# Substitutions in an antibody Fv directed at a bacterial DUF1810 protein

A site that mixes exposed loop backbone, nonpolar side chains and charges of both signs poses a chemical problem: a binder must cover it while compensating the polar groups it removes from water. Here the site belongs to a bacterial DUF1810 domain-containing protein, and the binder is an antibody Fv. All structures and effects on binding described here are computed predictions, not measurements.

Target sequence: MNDFDDFQRFLDAQNPVYAQVCDELKHGRKQSHWMWFVFPQIQGLGASAMAQRFALSSLAEAQAYLRHPILGPRLRETTQLVNLVGDRSIEEIFGYPDYLKFRSSVTLFARATNDNDVFVEALRKYFGGEADPRTLDLL

Starting design: VH: EVQLVQSGAEVKKPGESLKISCKGSGYNFKLYYLGWVRQMPGKGLEWMGIINPNDSETRYSPSFQGQVTISADKSITTAYLQWSSLKASDTAMYYCARNVTGGTLAYWGQGTLVTVSS VL: DIVMTQTPLSSPVTLGQPASISCRSSQSLEELPNLNFLSWLQQRPGQPPRLLIYDASNRASGVPDRFSGSGAGTDFTLKISRVEAEDVGVYYCMQYVEQPLTFGGGTKVEIK

Co-folded model of the target and the binder:
């Protein structure tokens, strides 16, 4: 459980920029700073305030995130947009270190639901089917 | 309930070694960075550094790099602050604090007073 | 490093009257629109610091509503609307935009 807020912090961060996030992903290249709050990771992977602010504290919280009526559909939509990018590596789409944050995020959410095809496909397409071992170690 | 419980006060002489502890409870210890803050007598607060308890990745304030060692043992949910050779100027109160969701220091230990005198 | 400057150094206040503490940072603490990584801590005599306000304006759990935080960018204020005896202590602002985390020099609130 988050100590200071539920999921409102994600809505507040995403709502002003969500259309731009989707536009960048449709064009196959992230160009602005939104990784932390669009593709959340498990707590413990980053020391920065932004990483800690937007981390999820448990698998149960990731499950709740996916059930959220706005945030769950947004995560699935943005992941699908990444999966639809043709002829680019994940490094070209996100750059360093953001492509590693993407791997960590899809690893978490693949474990959070049985309805995980979109997240497993991201791992298969971009990471050889290999989950992020640092994320799994923190679960 | 999140708790950080520190080891007791220490009285030491210059040149002696010391390791003080901070035991966390009421939360999943490996998920949260834990930090140390110094308060010299009558002075303000100084951030010393943090550790990731899961993999022992450690970051220090430049003022403390090479001066102390921060470590953790996640199997007993305990972090440590350690000196190899104490100086009189190390006399201070030392707090552990959990570096939390949102990045701020929301949970604090009770403090460990370290007195270094000849 | 981000330098944090607090004023005043001491704030003697008549019981039941307001107190106001200023904190300025050497660079903006606004990381996202309307998100400022600035906290206020209270340290009562003989006690560890306690989080009062985070993100410039949000009260931590269990903090009375007589404490309020405001400001953005480089200028921040903590207000106590009616000072009580239990509010005696030293108040610190703290930035958590970047490491090292840095604190203001502290403001001592005392009953005159």
């Amino acid at each position: 459980m988050n100590d200071f807020d539920d999921f409102q912090r994600f809505l507040d961060a995403q709502n002003p920029v969500y259309a731009q996030v989707c536009d960048e992903l449709k064009h196959g290249r992230k160009q602005s700073h939104w990784m932390w709050f669009v593709f959340p990771q498990i707590q413990g992977l980053g020391a920065s305030a932004m990483a800690q602010r937007f981390a999820l504290s448990s698998l149960a919280e990731a499950q709740a995130y996916l059930r959220h009526p706005i945030l769950g559909p947004r995560l699935r939509e943005t992941t699908q947009l990444v999966n639809l990018v043709g002829d680019r590596s994940i490094e070209e789409i996100f750059g360093y270190p953001d492509y590693l944050k993407f791997r960590s995020s899809v690893t978490l959410f693949a474990r959070a639901t049985n309805d995980n095809d979109v997240f497993v496909e991201a791992l298969r397409k971009y990471f050889g089917g290999e989950a992020d071992p640092r994320t799994l170690d923190l679960l | 309930e999140v708790q950080l419980v520190q080891s007791g006060a220490e009285v030491k002489k210059p040149g002696e070694s010391l390791k003080i502890s901070c035991k966390g409870s009421g939360y999943n210890f490996k998920l949260y960075y834990l930090g140390w803050v110094r308060q010299m007598p009558g002075k303000g607060l100084e951030w010393m550094g943090i550790i990731n308890p899961n993999d022992s990745e450690t970051r220090y304030s430049p003022s403390f790099q090479g001066q102390v060692t921060i470590s953790a043992d996640k199997s007993i949910t305990t972090a440590y602050l350690q000196w190899s050779s104490l100086k009189a100027s190390d006399t201070a109160m030392y707090y552990c604090a959990r570096n939390v969701t949102g990045g701020t220091l929301a949970y604090w230990g009770q403090g460990t007073l370290v007195t270094v005198s000849s | 490093d981000i330098v944090m400057t607090q004023t005043p150094l001491s704030s003697p206040v008549t019981l039941g009257q307001p107190a106001s503490i200023s904190c300025r940072s050497s660079q903006s603490l606004e990381e996202l629109p309307n998100l400022n990584f600035l906290s206020w801590l209270q340290q009562r005599p003989g006690q560890p610091p306690r989080l009062l306000i985070y993100d410039a304006s949000n009260r931590a759990s269990g903090v009375p509503d007589r404490f309020s935080g405001s400001g953005a960018g480089t200028d921040f204020t903590l207000k106590i609307s009616r000072v009580e005896a239990e509010d005696v202590g030293v108040y610190y602002c703290m930035q958590y935009v970047e490491q090292p985390l840095t604190f203001g020099g502290g403001t001592k609130v005392e009953i005159k």

Numbering is sequential along each chain. Each variant is compared with its parent, the best design so far, and replaces it only by ranking better.

## Variant 1

Heavy-chain Gly102Thr with light-chain Leu35Lys ranks worse than the starting design. The threonine's backbone hydrogen-bonds to target Arg53, but the leucine's packing against that arginine disappears, and the lysine finds no lasting partner. Heavy-chain Tyr33 and Tyr107 also lose hydrogen bonds, so the cost may be spread across the interface.

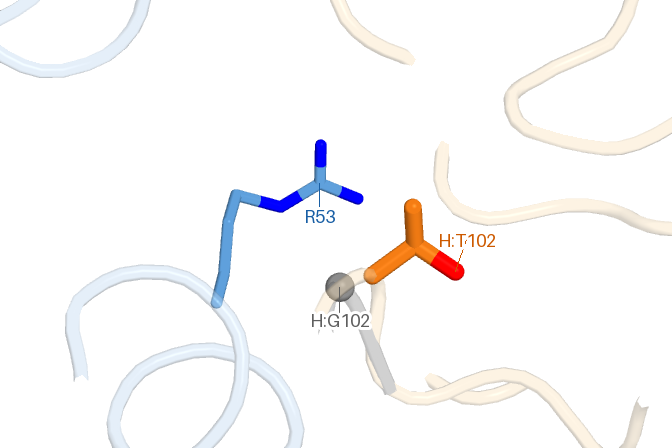
Heavy-chain Gly102Thr is shown beside target Arg53, with the old side chain gray, the new one orange and the target blue. These views use one predicted model apiece and draw its polar contacts as dashes; the text goes by what most predictions agree on, which may be fewer bonds.

## Variant 2

Heavy-chain Leu31Lys, Arg59His and Thr101Asn come out ahead in the prediction and are carried forward. Leu31 packed against target Gln43 and Leu138. The lysine retains the Leu138 packing and hydrogen-bonds to the backbone of target Ser57 and Leu138, plausibly because its long chain ends in a donor. The other substituted positions keep similar contacts, while heavy-chain Asp55 gains a salt bridge to target Arg134. No substitution is isolated as the cause.

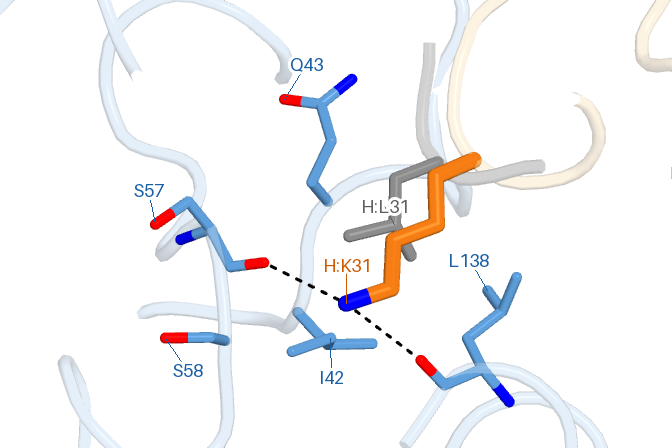
Heavy-chain Leu31Lys is shown with target Gln43, Ser57 and Leu138.

## Variant 3

Combining heavy-chain His59Phe with light-chain Leu35Trp puts the variant behind in the prediction. The phenylalanine rests on target Ala47, which histidine only grazed, and the tryptophan extends the leucine's packing from target Arg53 to Arg9 and Phe54. However, heavy-chain Tyr33 loses its hydrogen bond to the target Ala47 backbone, which may outweigh the added packing.

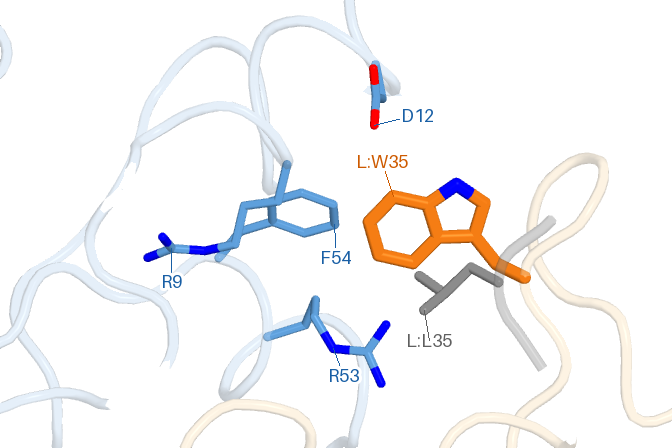
Light-chain Leu35Trp is shown with target Arg9, Asp12, Arg53 and Phe54.

## Variant 4

Heavy-chain Tyr33Phe and Asn99Asp, together with light-chain Leu32Ala, rank worse. Phenylalanine preserves the ring's packing but lacks the hydroxyl that bonded to the target Ala47 backbone. Aspartate loses the asparagine's hydrogen bond to target Gln52, and the short alanine leaves the nonpolar patch of target Phe37, Met50 and Phe54. Any of these losses could be responsible.

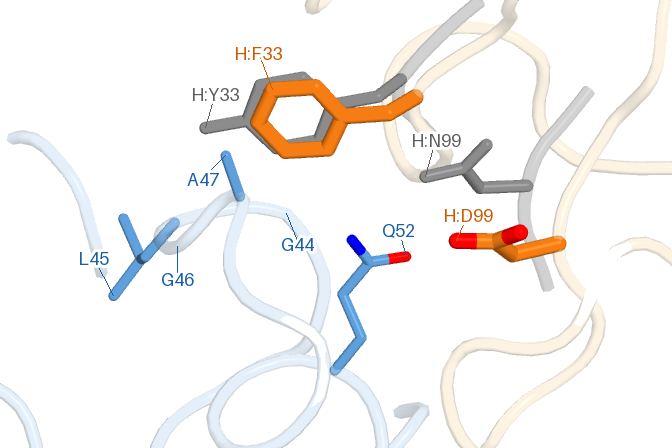
Heavy-chain Tyr33Phe and Asn99Asp appear with target Gly46, Ala47 and Gln52.

## Variant 5

Heavy-chain Asn101Thr and Gly102Asp rank about level with the parent, which is retained. The threonine exchanges packing on target Phe4 for a backbone hydrogen bond with target Arg53, while the aspartate loses the glycine's backbone bond to target Gln52. Gain and loss may roughly cancel.

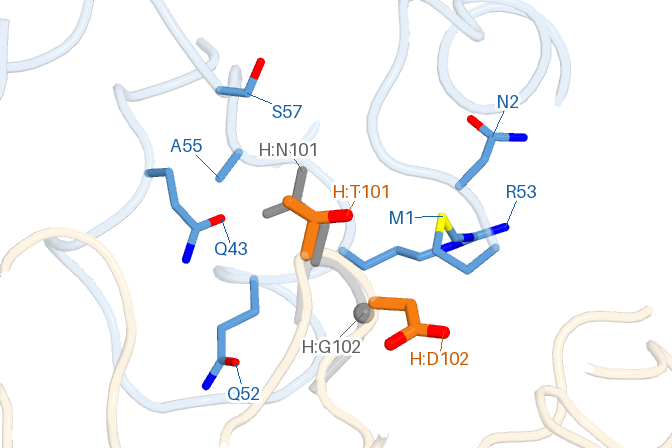
Heavy-chain Asn101Thr and Gly102Asp appear with target Gln52 and Arg53.

## Variant 6

With heavy-chain Tyr33Ile and Asn101Leu plus light-chain Gln99Met, the design ranks worse. Isoleucine still meets target Ala47 but loses the tyrosine's hydrogen bond and its packing on target Gly46, suggesting a poorer fit to this loop. The leucine keeps contact with target Phe4, and the methionine has no stable contact where glutamine had little. Heavy-chain Asn54 also loses its bond to target Asp137.

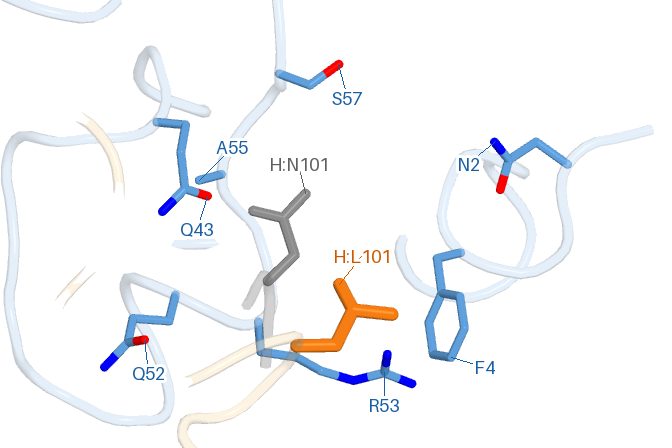
Heavy-chain Asn101Leu is shown with target Asn2, Phe4 and Arg53.

## Variant 7

Heavy-chain Lys30Asn and Gly102Leu with light-chain Leu35Tyr come out behind in the prediction. The new leucine trades the glycine's backbone bond for packing on target Phe4 and Arg53, and the tyrosine contacts target Asp12 instead of Arg53. Meanwhile, target Asp137 loses its hydrogen bonds with heavy-chain positions 30 and 54, a possible source of the decline.

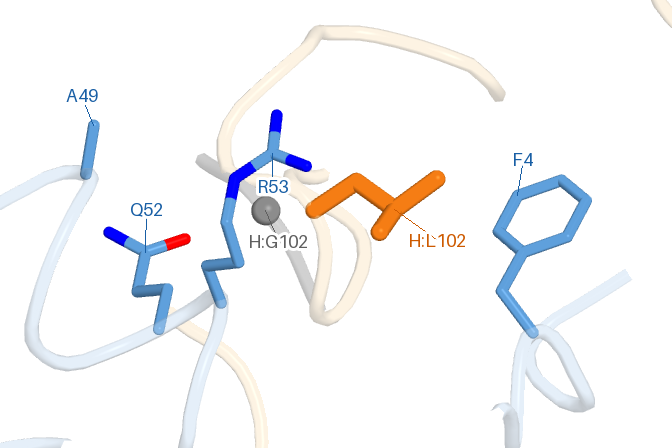
Heavy-chain Gly102Leu is shown with target Phe4, Ala49, Gln52 and Arg53.

## Variant 8

Heavy-chain Lys30Arg and Val100His rank better, giving a new parent. Arginine keeps the lysine's hydrogen bond to the target Asp137 backbone and adds a salt bridge to its carboxylate, a dual role suited to the broad guanidinium group. Histidine packs against target Asp3, whereas valine only brushed target Gln52. Either or both may contribute.

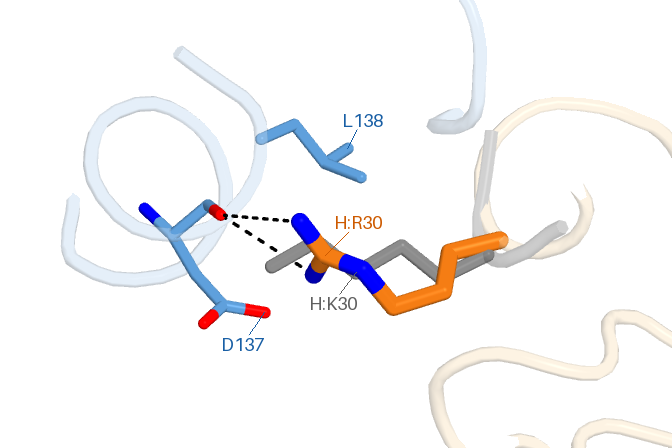
Heavy-chain Lys30Arg appears beside target Asp137 and Leu138.

## Variant 9

The pair of heavy-chain Lys31Asn and Ile50Phe ranks worse. Asparagine hydrogen-bonds to target Gln43, Gly44 and Leu138 but lacks the lysine's bond to target Ser57 and its packing on Leu138, perhaps for want of reach. Phenylalanine lies more fully against target Ala47 than isoleucine did, yet this does not rescue the variant.

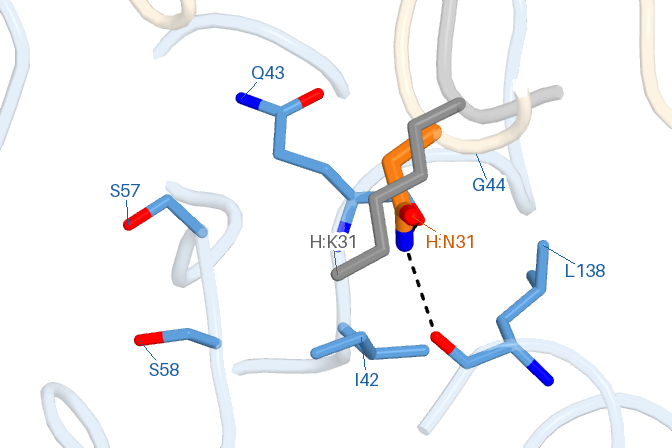
Heavy-chain Lys31Asn is shown with target Gln43, Gly44, Ser57 and Leu138.

## Variant 10

Heavy-chain Lys31Leu and Asn101Thr, both reversions, fall behind in the prediction. Leucine packs on target Gln43 and Leu138, but its side chain cannot replace the lysine's hydrogen bonds. Threonine gives up contacts with target Asn2 and Phe4. Because Asn101Thr is tolerated in variant 5, losing the lysine seems the likelier cause, although the backgrounds differ.

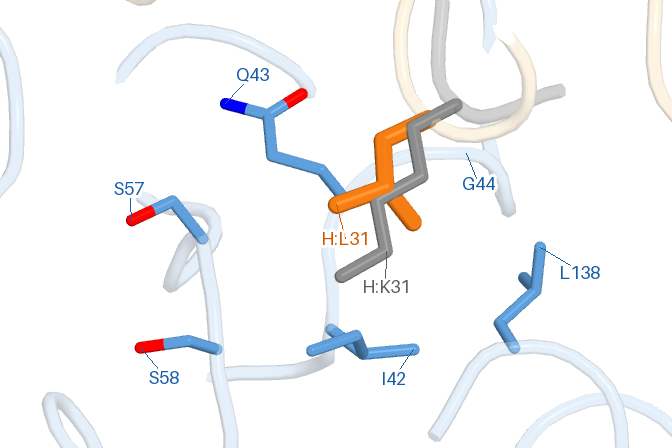
Heavy-chain Lys31Leu is shown with target Gln43, Ser57 and Leu138.

## Variant 11

Heavy-chain Asn101Thr with light-chain Phe37Asp leaves the ranking essentially unchanged, and neither is kept. Threonine loses the asparagine's contacts with target Asn2 and Phe4 and its backbone bond to target Arg53. Aspartate replaces aromatic packing on target Ala49, Met50 and Arg53 with a salt bridge to that arginine, which may compensate.

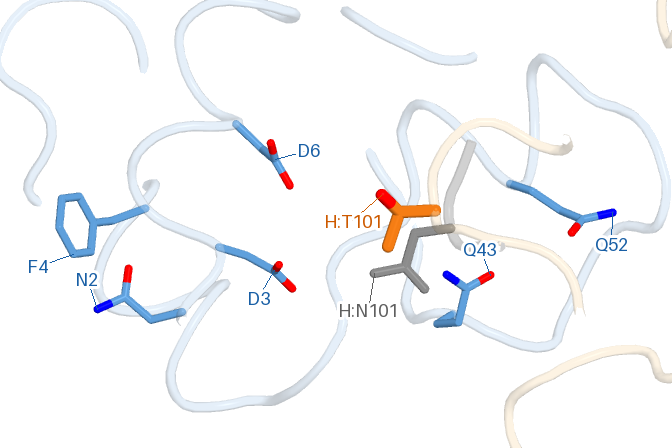
Heavy-chain Asn101Thr appears with target Asn2, Phe4 and Gln52.

## Variant 12

Heavy-chain Tyr33Trp with light-chain Phe37Gln comes out ahead in the prediction and becomes the parent. Tryptophan preserves packing on target Gly46 and Ala47 while the hydrogen bond moves from the Ala47 backbone to that of Gly46. Like tyrosine, it offers a flat ring and a donor, which plausibly suit this exposed backbone. Glutamine gives up most of the phenylalanine's packing, and heavy-chain Glu57 gains a salt bridge to target Arg134. The contributions cannot be separated here.

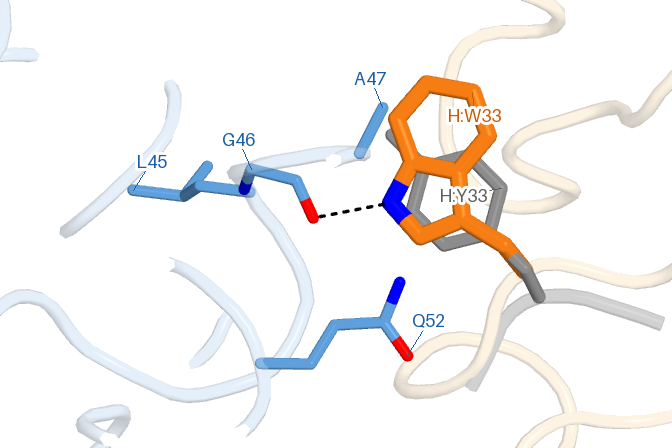
Heavy-chain Tyr33Trp is shown with target Leu45, Gly46, Ala47 and Gln52.

## Variant 13

The design carrying heavy-chain Tyr32Pro and light-chain Tyr96Trp ranks worse. Tryptophan turns a marginal contact into packing on target Ala49 and Gln52. Proline, however, largely loses the tyrosine's contact with target Gln43, and neighboring heavy-chain Lys31 loses its backbone bond to that residue, possibly because proline constrains the loop.

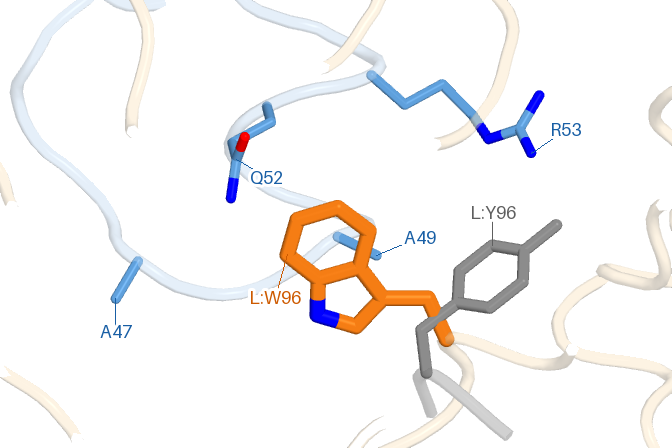
Light-chain Tyr96Trp appears with target Ala47, Ala49, Gln52 and Arg53.

## Variant 14

Heavy-chain Lys31Leu and Asn52Leu come out far behind in the prediction. Leu31 loses the lysine's hydrogen bonds and scarcely reaches the target, while Leu52 packs on target Gly44 where asparagine bonded to its backbone. Heavy-chain Arg30 also loses its salt bridge. Covering polar backbone with hydrocarbon probably leaves it without partners, which could explain so large a decline.

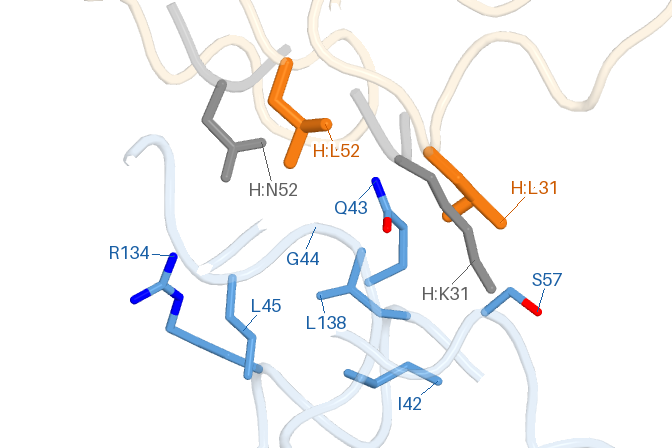
Heavy-chain Lys31Leu and Asn52Leu appear with target Gln43, Gly44, Ser57 and Leu138.

## Variant 15

Heavy-chain Asn54Leu and Asp55Ala rank worse. Leucine keeps the asparagine's packing on target Leu138 but not its hydrogen bond to target Asp137, and alanine removes the aspartate's salt bridge to target Arg134. The heavy-chain Arg30 salt bridge also disappears. Packing alone seems insufficient along this charged helix.

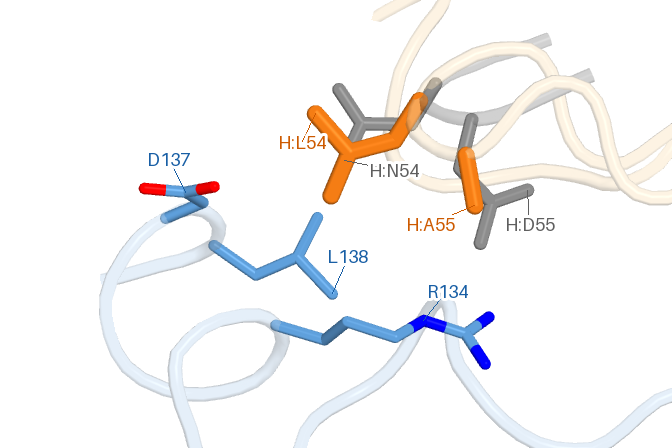
Heavy-chain Asn54Leu and Asp55Ala appear with target Arg134, Asp137 and Leu138.

## Variant 16

The reversions heavy-chain His59Arg and light-chain Gln37Phe rank about the same as the parent, which stays. Arginine, like histidine, only grazes target Ala47. Phenylalanine restores packing on target Ala49, Met50 and Arg53 without evident benefit, suggesting that the tryptophan accounts for more of variant 12's gain than the glutamine.

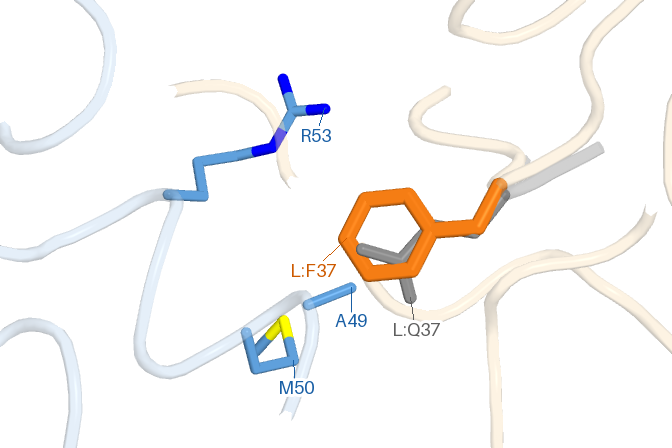
Light-chain Gln37Phe is shown with target Ala49, Met50 and Arg53.

## Final design and predicted preferences

Variant 12 is the best overall and ranks far better than the start, with a confidently predicted interface. It carries heavy-chain Lys30Arg, Leu31Lys, Tyr33Trp, Arg59His, Val100His and Thr101Asn, and light-chain Phe37Gln.

Final design: VH: EVQLVQSGAEVKKPGESLKISCKGSGYNFRKYWLGWVRQMPGKGLEWMGIINPNDSETHYSPSFQGQVTISADKSITTAYLQWSSLKASDTAMYYCARNHNGGTLAYWGQGTLVTVSS VL: DIVMTQTPLSSPVTLGQPASISCRSSQSLEELPNLNQLSWLQQRPGQPPRLLIYDASNRASGVPDRFSGSGAGTDFTLKISRVEAEDVGVYYCMQYVEQPLTFGGGTKVEIK

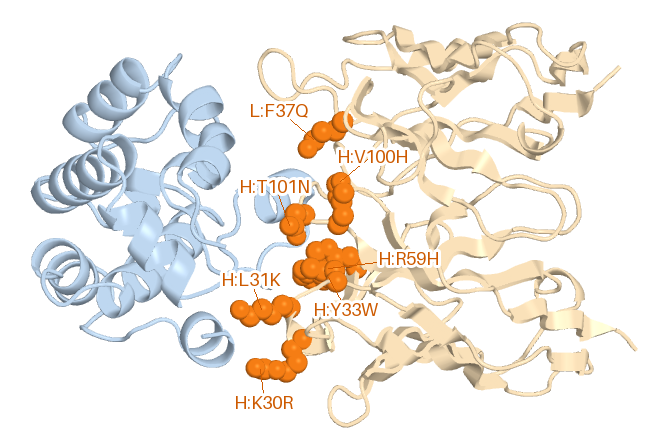
The final complex shows the target in pale blue and the binder in pale orange, with side chains that differ from the start as orange spheres.

Since substitutions always come in groups, individual preferences are inferred. The predictions favor hydrogen-bond donors directed at the target's exposed backbone: a long lysine at heavy-chain 31, a donor-bearing aromatic such as tryptophan at heavy-chain 33, and asparagine at heavy-chain 52. They also favor complementary partners for the target's C-terminal helix, with heavy-chain Arg30 and Asn54 facing target Asp137, and heavy-chain Asp55 and Glu57 facing target Arg134.

The best designs retain packing by heavy-chain Tyr32 and light-chain Leu32 and Leu35, along with the hydrogen bond from heavy-chain Asn99 to target Gln52. Light-chain 37 appears permissive, accepting aromatic, amide or acidic side chains. The predictions argue against adding bulk merely to gain contact, and most strongly against replacing the donors at heavy-chain 31 and 52 with nonpolar side chains.